# A Minibinder at the Surface of a Gallibacterium Metalloprotein

The target, a metalloprotein from Gallibacterium: MTEAKLLQQFPELSAQLVEAEKLFAQILTLTQLDRLKLCIDHIALRVNEFDTAKLWQQALAADAELLSNNKINGRPIYLYQLPQPLFILNQAVNIIELPFPNEKRYPQQGWEHIELVLPFLKNESVEQWFHRAENKLKIDSHRIILKKSCHKADGEGLPNPALAIKLTDKNNFTTIKLHPFSIKEIVMSEQI

The starting design, a 63-residue minibinder: MEYTIEDLELIVYNLKPNVDAIKSYLDKGSDGIKNDPQNQKRYRDAVEAYETYKAILEERLKQ

Computed backbone of the complex, before any changes:
Amino acid sequence: MTEAKLLQQFPELSAQLVEAEKLFAQILTLTQLDRLKLCIDHIALRVNEFDTAKLWQQALAADAELLSNNKINGRPIYLYQLPQPLFILNQAVNIIELPFPNEKRYPQQGWEHIELVLPFLKNESVEQWFHRAENKLKIDSHRIILKKSCHKADGEGLPNPALAIKLTDKNNFTTIKLHPFSIKEIVMSEQI
Amino acid sequence: MEYTIEDLELIVYNLKPNVDAIKSYLDKGSDGIKNDPQNQKRYRDAVEAYETYKAILEERLKQ
């Protein structure tokens, strides 16, 4: 068995990943983003219970490489690189983000989002990047919601805008996010 | 929908890491991983996609 320890120990996450994959594919198809063949940089978990997060983190630590555990807003955000990738939409995805909970409760626990990289063009501003990212999408506002954000990395690293793309279905919080940098690029910039 | 040169550059940029990731998975894998028909198909399909779009981009850049 080559399945990650996390999925062996928590088979509900394996089952949920199958359903999340269908929703990721739906978002890609509805927005025509699938035509651009974007690489999945990493997948992210959400968890509201500290004890559950600790169990998931321990399962990841058993067979994955710790890339980062930096704190953002007072909570650790773990990044692990799997020794064997997950296959999501027929892509090898080997990085998992696990933010520990704080007092904010997430509406959807388990697999929440994947991140895709849309790099900056030379001399492109954050505002120009958002405009270009939006222009690559076909948006039916009855079916698709966009959310823009831009957080400073800890230590004043690279500007890191995000365009979050989700379905309007209020019972579904599965999200695709576009970012200009891979998570490894962001981690490396914070260490300088 | 017709691809711009920027779209093709983006596609090639994104397809290469997946090829590399699948190759690394196979190279480090047991014989069971290396010989699994699904894994072989994933690799073949990833390489074919990358080479196809790379060739399209190269031809466009000659214009």
């Amino acid at each position: 068995m080559t399945e990650a320890k996390l999925l062996q120990q928590f088979p509900e996450l394996s089952a949920q990943l199958v359903e999340a994959e269908k929703l990721f594919a739906q978002i890609l198809t509805l927005t025509q983003l699938d035509r651009l063949k974007l690489c999945i940089d990493h997948i992210a978990l959400r968890v509201n219970e500290f004890d559950t997060a600790k169990l998931w983190q321990q399962a990841l630590a058993a067979d994955a490489e710790l890339l980062s555990n930096n704190k953002i807003n007072g909570r650790p955000i773990y990044l692990y690189q799997l020794p064997q990738p997950l296959f999501i939409l027929n892509q090898a995805v080997n990085i998992i983000e696990l933010p520990f909970p704080n007092e904010k409760r997430y509406p959807q626990q388990g697999w929440e989002h994947i991140e895709l990289v849309l790099p900056f063009l030379k001399n492109e501003s954050v505002e120009q990047w958002f405009h270009r990212a939006e222009n690559k999408l076909k948006i039916d506002s009855h079916r698709i919601i966009l959310k823009k954000s831009c957080h400073k990395a800890d230590g004043e690293g690279l500007p890191n805008p995000a365009l979050a793309i989700k379905l309007t279905d209020k019972n579904n919080f599965t999200t695709i996010k576009l970012h200009p940098f891979s998570i490894k690029e962001i981690v490396m910039s914070e260490q300088i | 929908m017709e691809y711009t040169i920027e779209d093709l550059e983006l596609i090639v940029y994104n397809l290469k890491p997946n090829v590399d990731a699948i190759k690394s998975y196979l190279d480090k894998g047991s014989d069971g991983i290396k010989n699994d028909p699904q894994n072989q198909k994933r690799y073949r399909d990833a390489v074919e996609a990358y080479e196809t779009y790379k060739a399209i981009l190269e031809e466009r850049l000659k214009q």

All structures and binding outcomes described here were predicted by computation, and none was measured in an assay.

## The site

The binder's first helix lay along an extended patch of the target. Near its beginning, binder Glu6 and Asp7 faced a basic group formed by target Arg35, Arg132 and Lys136. Its middle crossed target Leu36, Lys37, Leu38 and Cys39, with Leu118 and Pro119 alongside. Its far end reached target Gln84, Pro85, Phe87, Gln91 and Ala92. The binder's third helix also met target Lys37 and Phe87.

Each step altered the best design so far, called the reference, and was judged against it.

## Step 1: Y25L

Y25L was predicted to leave binding essentially unchanged. Binder Tyr25, late in the first helix, had rested against target Gln84, Pro85 and Phe87. Leucine retained Pro85 and Phe87 but lost Gln84, and elsewhere binder Leu10 parted from target Leu36. An aliphatic side chain apparently covered this patch adequately. The starting design remained the reference.

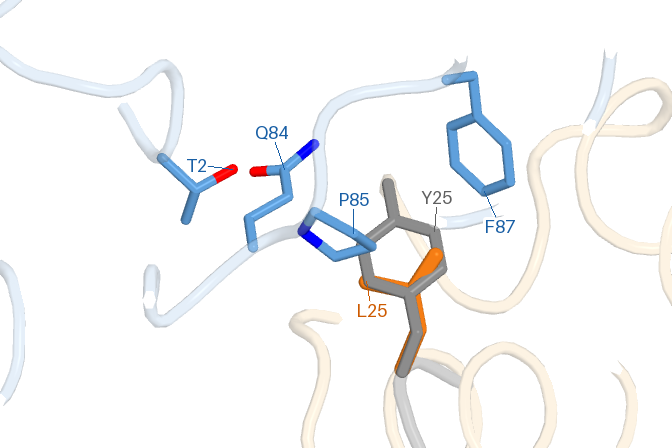
Y25L beside target Gln84, Pro85 and Phe87, with the old side chain gray, the new one orange and target residues blue. In every panel, a dashed line is a polar contact in that particular model; the discussion ignores those that don't recur across predictions.

## Step 2: M1A/R42Y

Together, M1A/R42Y were predicted to strengthen binding, and both were carried into a new reference. At the binder's N-terminus, Met1 had leaned on target Arg35, whereas Ala1 hydrogen-bonded to it through the backbone. In the third helix, Tyr42 kept the arginine's contact with target Phe87 and added Asn90. A phenol ring plausibly suits such aromatic and amide neighbours, although this step could not apportion the gain between the changes.

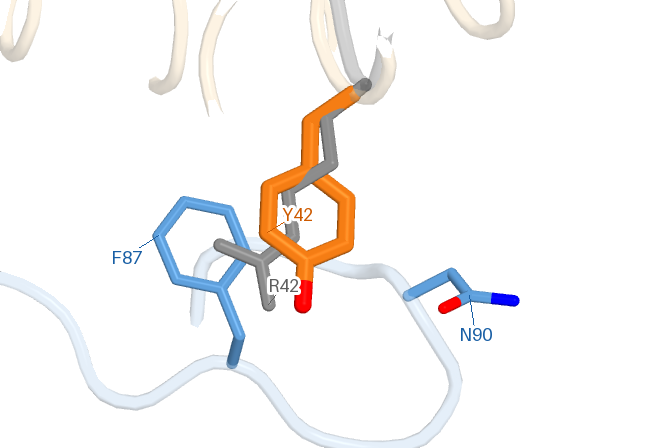
R42Y with target Phe87 and Asn90.

## Step 3: Y13P/N14E

The pair Y13P/N14E was predicted to weaken binding greatly and was discarded. Midway along the first helix, binder Tyr13 had covered target Pro119, while Asn14 met target Leu38 and Cys39 and hydrogen-bonded to the latter's backbone. The variant could not be placed reliably, so its contacts were unknown. Proline may have disrupted the helix, glutamate may have brought charge into a largely nonpolar spot, or both.

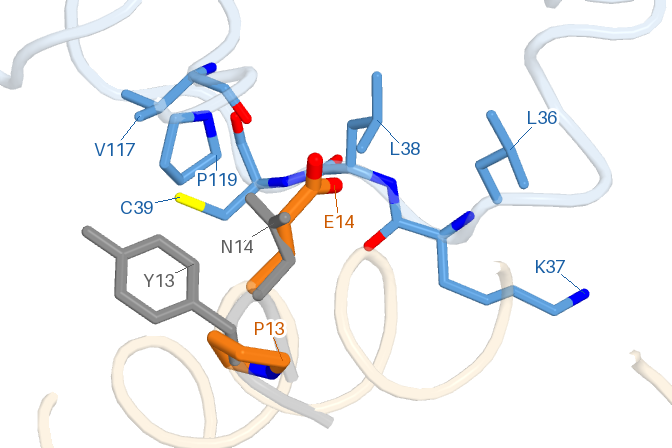
Y13P/N14E laid onto the reference pose, near target Leu38, Cys39 and Pro119.

## Step 4: Y3H/I33V

Predicted binding held steady with Y3H/I33V, and neither change was kept. Histidine in the binder's N-terminal loop still lay against target Arg35 but lacked the tyrosine's hydrogen bond to that residue's backbone. In the second helix, Ile33 had only grazed target Gln84, and valine found no lasting partner. Neither lost interaction seemed essential.

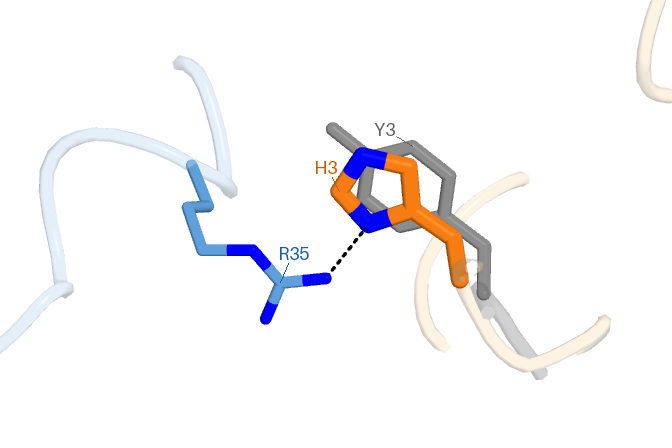
Y3H next to target Arg35.

## Step 5: N14V

N14V was predicted to weaken binding sharply, so the reference stood. Valine preserved contact with target Leu38 and Cys39 but could not form the asparagine's hydrogen bond to the Cys39 backbone. Neighbouring contacts also suffered: binder Leu10 separated from target Leu118 and Lys136, and binder Tyr13 from target Pro119. This suggested that a β-branched side chain fitted poorly here and disturbed the seating of the helix.

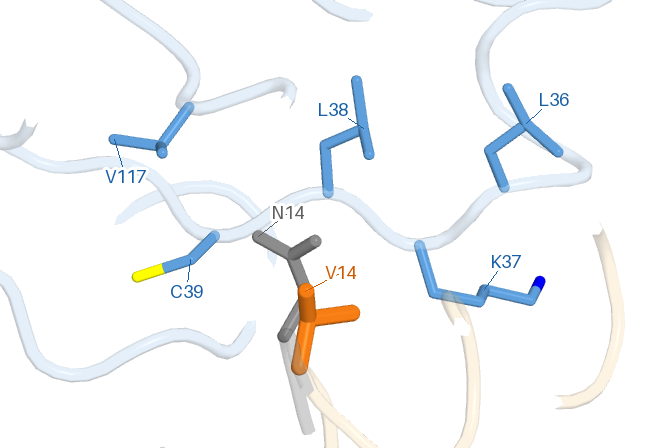
N14V among target Leu36, Lys37, Leu38, Cys39 and Val117.

## Step 6: A1W/Y53T

A1W/Y53T was predicted to weaken binding and was set aside. Binder Trp1 lay against target Gln32 and Arg35, without the backbone hydrogen bond made by Ala1. In the third helix, the short Thr53 lost the tyrosine's contact with target Lys37. Uncovering that lysine's aliphatic stem was a plausible cost, but either change could have been responsible.

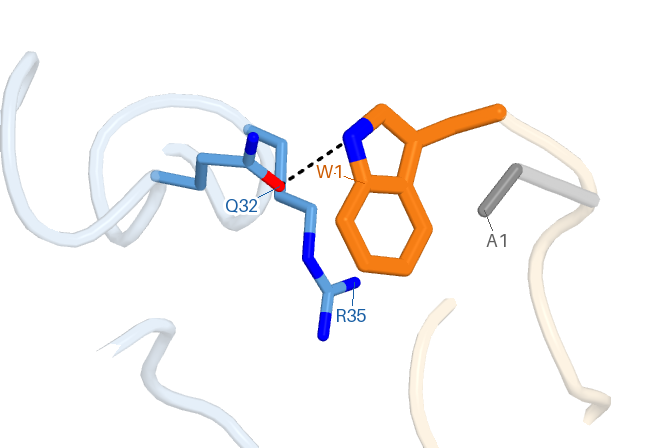
A1W beside target Gln32 and Arg35.

## Step 7: L10D

With L10D, binding was predicted to weaken, and leucine was retained. Binder Leu10 had nestled among target Leu36, Leu38, Leu118 and Lys136. Aspartate exchanged all of this for a salt bridge to target Arg132. The ion pair probably could not repay the lost hydrophobic packing and the cost of stripping water from a carboxylate.

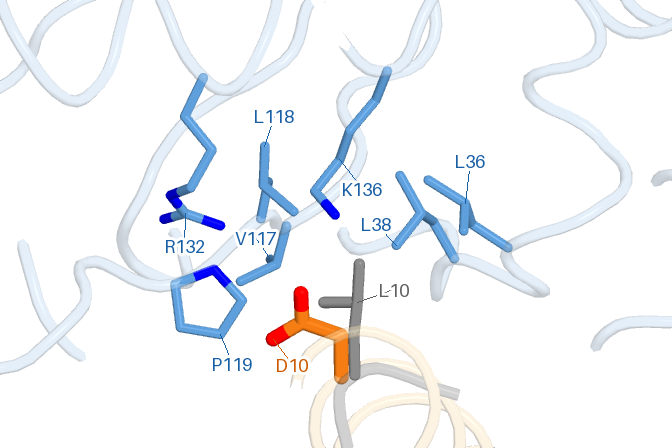
L10D amid target Leu36, Leu38, Leu118, Arg132 and Lys136.

## Step 8: Y42N

The change Y42N was predicted to weaken binding severely and was not adopted. Binder Tyr42 had spanned target Phe87 and Asn90, whereas asparagine only brushed Phe87. The loss of close contact with that ring, perhaps together with Asn90, offered the simplest explanation.

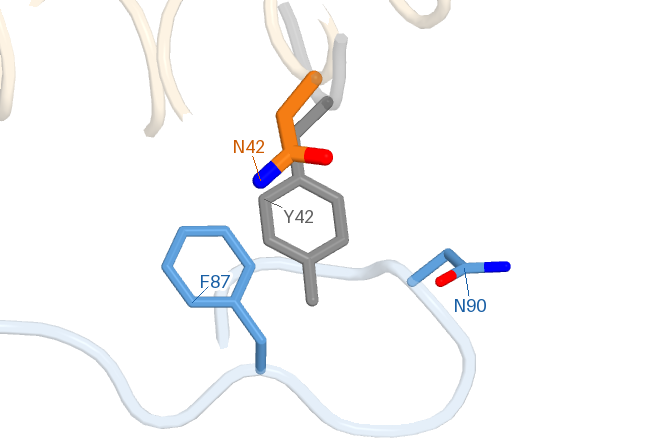
Y42N facing target Phe87 and Asn90.

## Step 9: I11L

I11L made no appreciable difference to predicted binding. In the binder's first helix, both isomers sat against target Leu36 and Lys37, which suggested that nonpolar bulk mattered more here than the position of the branch. The reference kept Ile11.

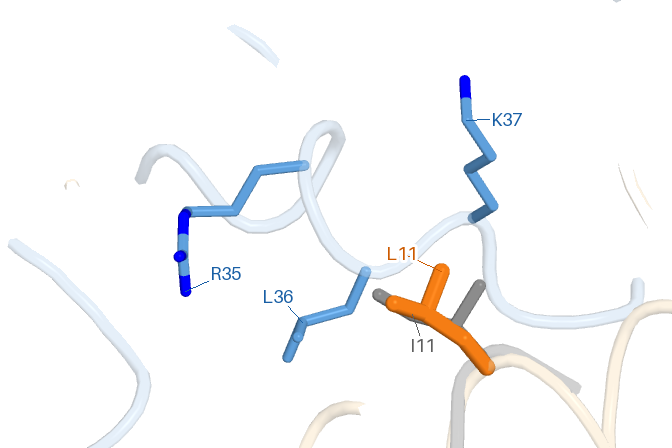
I11L alongside target Arg35, Leu36 and Lys37.

## Step 10: Y13R/N18L

Binding was predicted to weaken greatly with Y13R/N18L, and the pair was dropped. Binder Tyr13 had lain on target Pro119, and binder Asn18 had touched target Gln91 while hydrogen-bonding to the backbone of Ala92. No trustworthy arrangement of the new complex emerged. Arginine removed a ring suited to stacking on proline, and a leucine side chain cannot hydrogen-bond, so either change might have contributed.

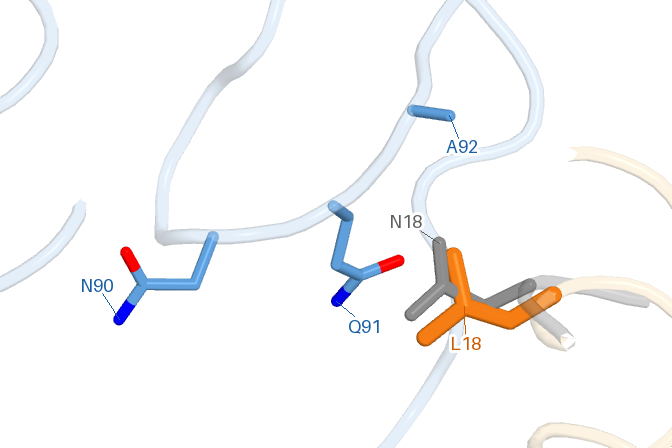
N18L superimposed on the reference pose, with target Asn90, Gln91 and Ala92.

## Step 11: N14S

N14S was predicted to strengthen binding, and it joined M1A/R42Y in the reference. Binder Ser14 touched only target Leu38, giving up the asparagine's packing and hydrogen bond with Cys39. The contacts alone did not explain the gain. Since serine and valine both lost that bond with opposite outcomes, fit may have mattered more, with the small, unbranched serine letting the helix settle comfortably.

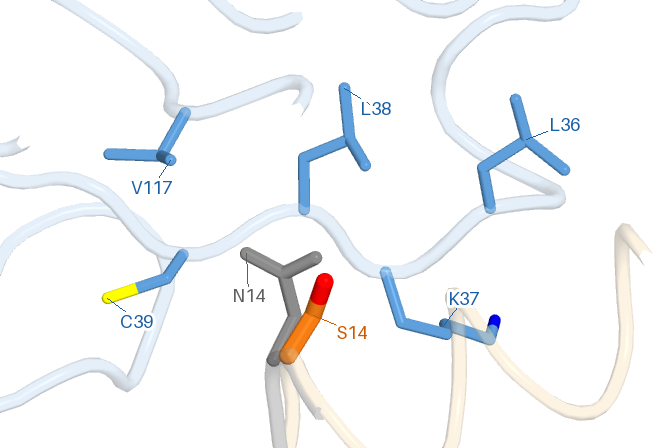
N14S near target Lys37, Leu38, Cys39 and Val117.

## Step 12: L15S

L15S was predicted to weaken binding and was not kept. Binder Leu15 had pressed against target Lys37, which serine scarcely reached. A new contact between binder Ser14 and target Cys39 did not make up the difference. Lysine offers a long hydrocarbon stem beneath its charge, and leucine probably used it as a hydrophobic surface.

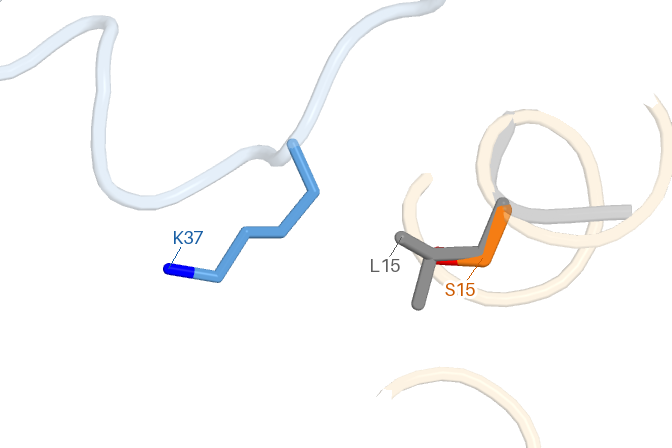
L15S opposite target Lys37.

## Step 13: Y25W

Predicted binding stayed about the same with Y25W, leaving the reference in place. Binder Trp25 preserved the tyrosine's contacts with target Gln84, Pro85 and Phe87 and added a hydrogen bond to Gln84. Such a bond may yield little when water can satisfy the same groups.

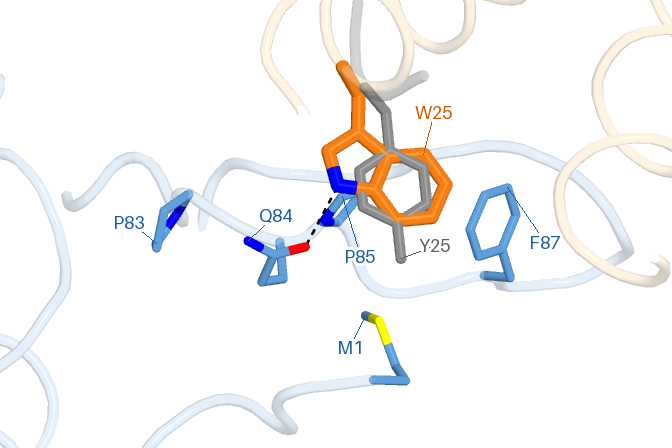
Y25W against target Gln84, Pro85 and Phe87.

## Step 14: A21E

A21E was predicted neither to strengthen nor to weaken binding noticeably, and alanine stayed. Binder Ala21, in the first helix, had made only glancing contact with target Ala92. Glutamate lay against that residue and hydrogen-bonded to target Asn94. The cost of ordering and partly desolvating a flexible, charged side chain may have cancelled these additions.

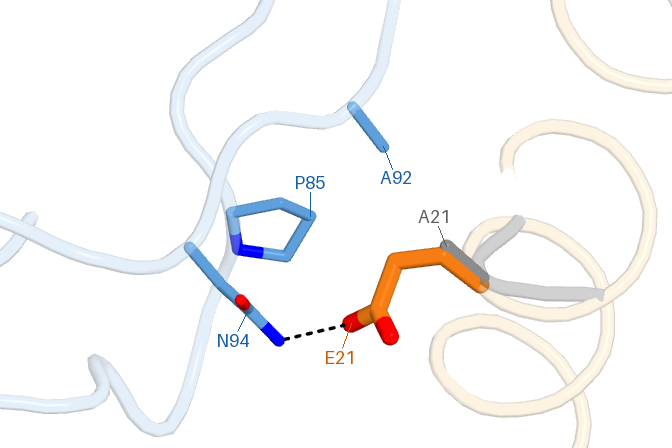
A21E with target Pro85, Ala92 and Asn94.

## Step 15: L10D/Y25W

In combination, L10D/Y25W were predicted to weaken binding sharply and were rejected. Binder Asp10 formed salt bridges with target Arg132 and Lys136 and still touched Leu118, but lost Leu36 and Leu38. Trp25 again added its hydrogen bond to target Gln84, while binder Glu6 and Ser14 gained packing against target Arg132 and Cys39, respectively. The earlier single changes pointed to Asp10 as the likely liability, although the contacts did not explain why the loss was larger than in step 7.

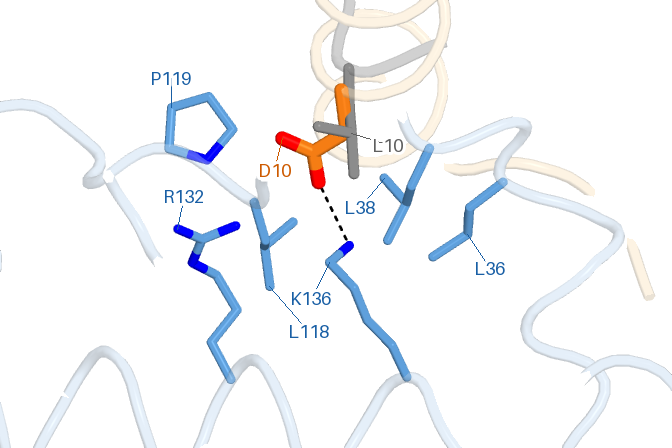
L10D surrounded by target Leu36, Leu38, Leu118, Arg132 and Lys136.

## Step 16: E6K/N39L

E6K/N39L was predicted to weaken binding greatly, and the reference was retained. Binder Glu6 had formed salt bridges with target Arg132 and Lys136, whereas lysine held no stable contact. In the third helix, Asn39 had skimmed target Phe87, and leucine instead met target Met188. The binder also moved on the target, and its Tyr25 lost Phe87. Repulsion between Lys6 and the basic patch was a reasonable inference, but neither change was tested alone.

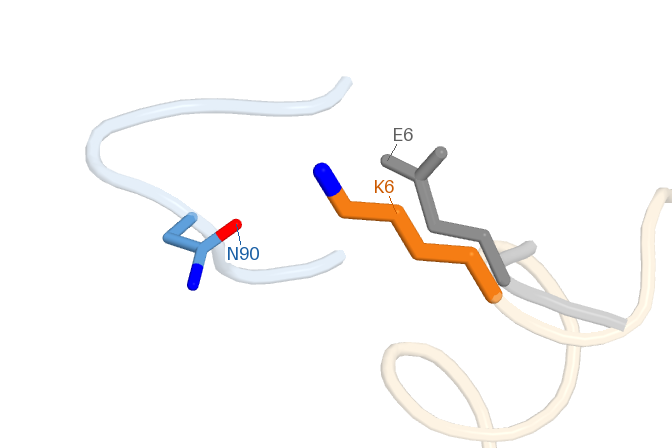
E6K with the earlier binder laid onto the new pose and target Asn90 drawn.

## Step 17: Y25W/Y42S

Y25W/Y42S left predicted binding much as it was and was not carried forward. Binder Trp25 lay on target Pro85 and Phe87, with a hydrogen bond replacing the tyrosine's packing against Gln84. Binder Ser42 lost target Asn90 but stayed against Phe87, which Asn42 had hardly done. A ring at position 42 was therefore dispensable in this setting. Continued contact with Phe87 may have sufficed, or Trp25 may have compensated.

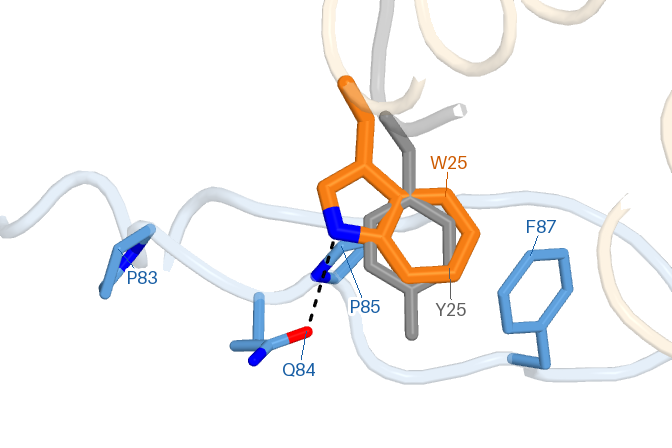
Y25W beside target Pro83, Gln84, Pro85 and Phe87.

## The resulting design: M1A/N14S/R42Y

The best design overall carried M1A/N14S/R42Y and was predicted to bind far more strongly than the start, through a confidently modelled interface.

Its sequence: AEYTIEDLELIVYSLKPNVDAIKSYLDKGSDGIKNDPQNQKYYRDAVEAYETYKAILEERLKQ

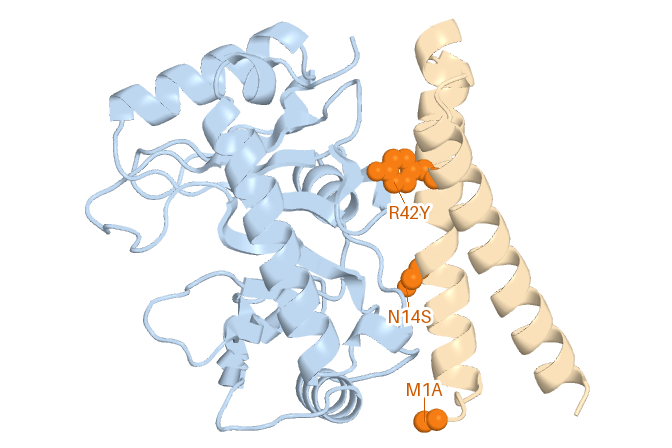
The final complex, with the target pale blue, the binder pale orange and the side chains changed by M1A/N14S/R42Y as orange spheres.

## What this target wants from a binder

The predictions favored a first helix with a hydrophobic centre. Binder Leu10 belonged among target Leu36, Leu38 and Leu118, and binder Leu15 against target Lys37, while position 11 accepted isoleucine or leucine. At position 14, facing target Leu38, the small serine did best of the residues tried.

Around target Phe87, the predictions favored sustained packing. Tyrosine supplied it at binder position 42, as did serine when accompanied by Trp25. Position 25 tolerated leucine, tyrosine or tryptophan. Less directly, paired changes supported keeping an acidic residue at position 6 opposite target Arg132 and Lys136, binder Tyr13 on target Pro119, binder Asn18 at the backbone of target Ala92, and binder Tyr53 beside target Lys37.

The predictions disfavored aspartate at position 10, valine at 14, serine at 15 and asparagine at 42. Lysine at 6, proline or arginine at 13, glutamate at 14 and leucine at 18 were suspect, though seen only in pairs. Extra hydrogen bonds from positions 21 and 25 brought no clear predicted gain, and new salt bridges did not substitute for nonpolar packing at the centre.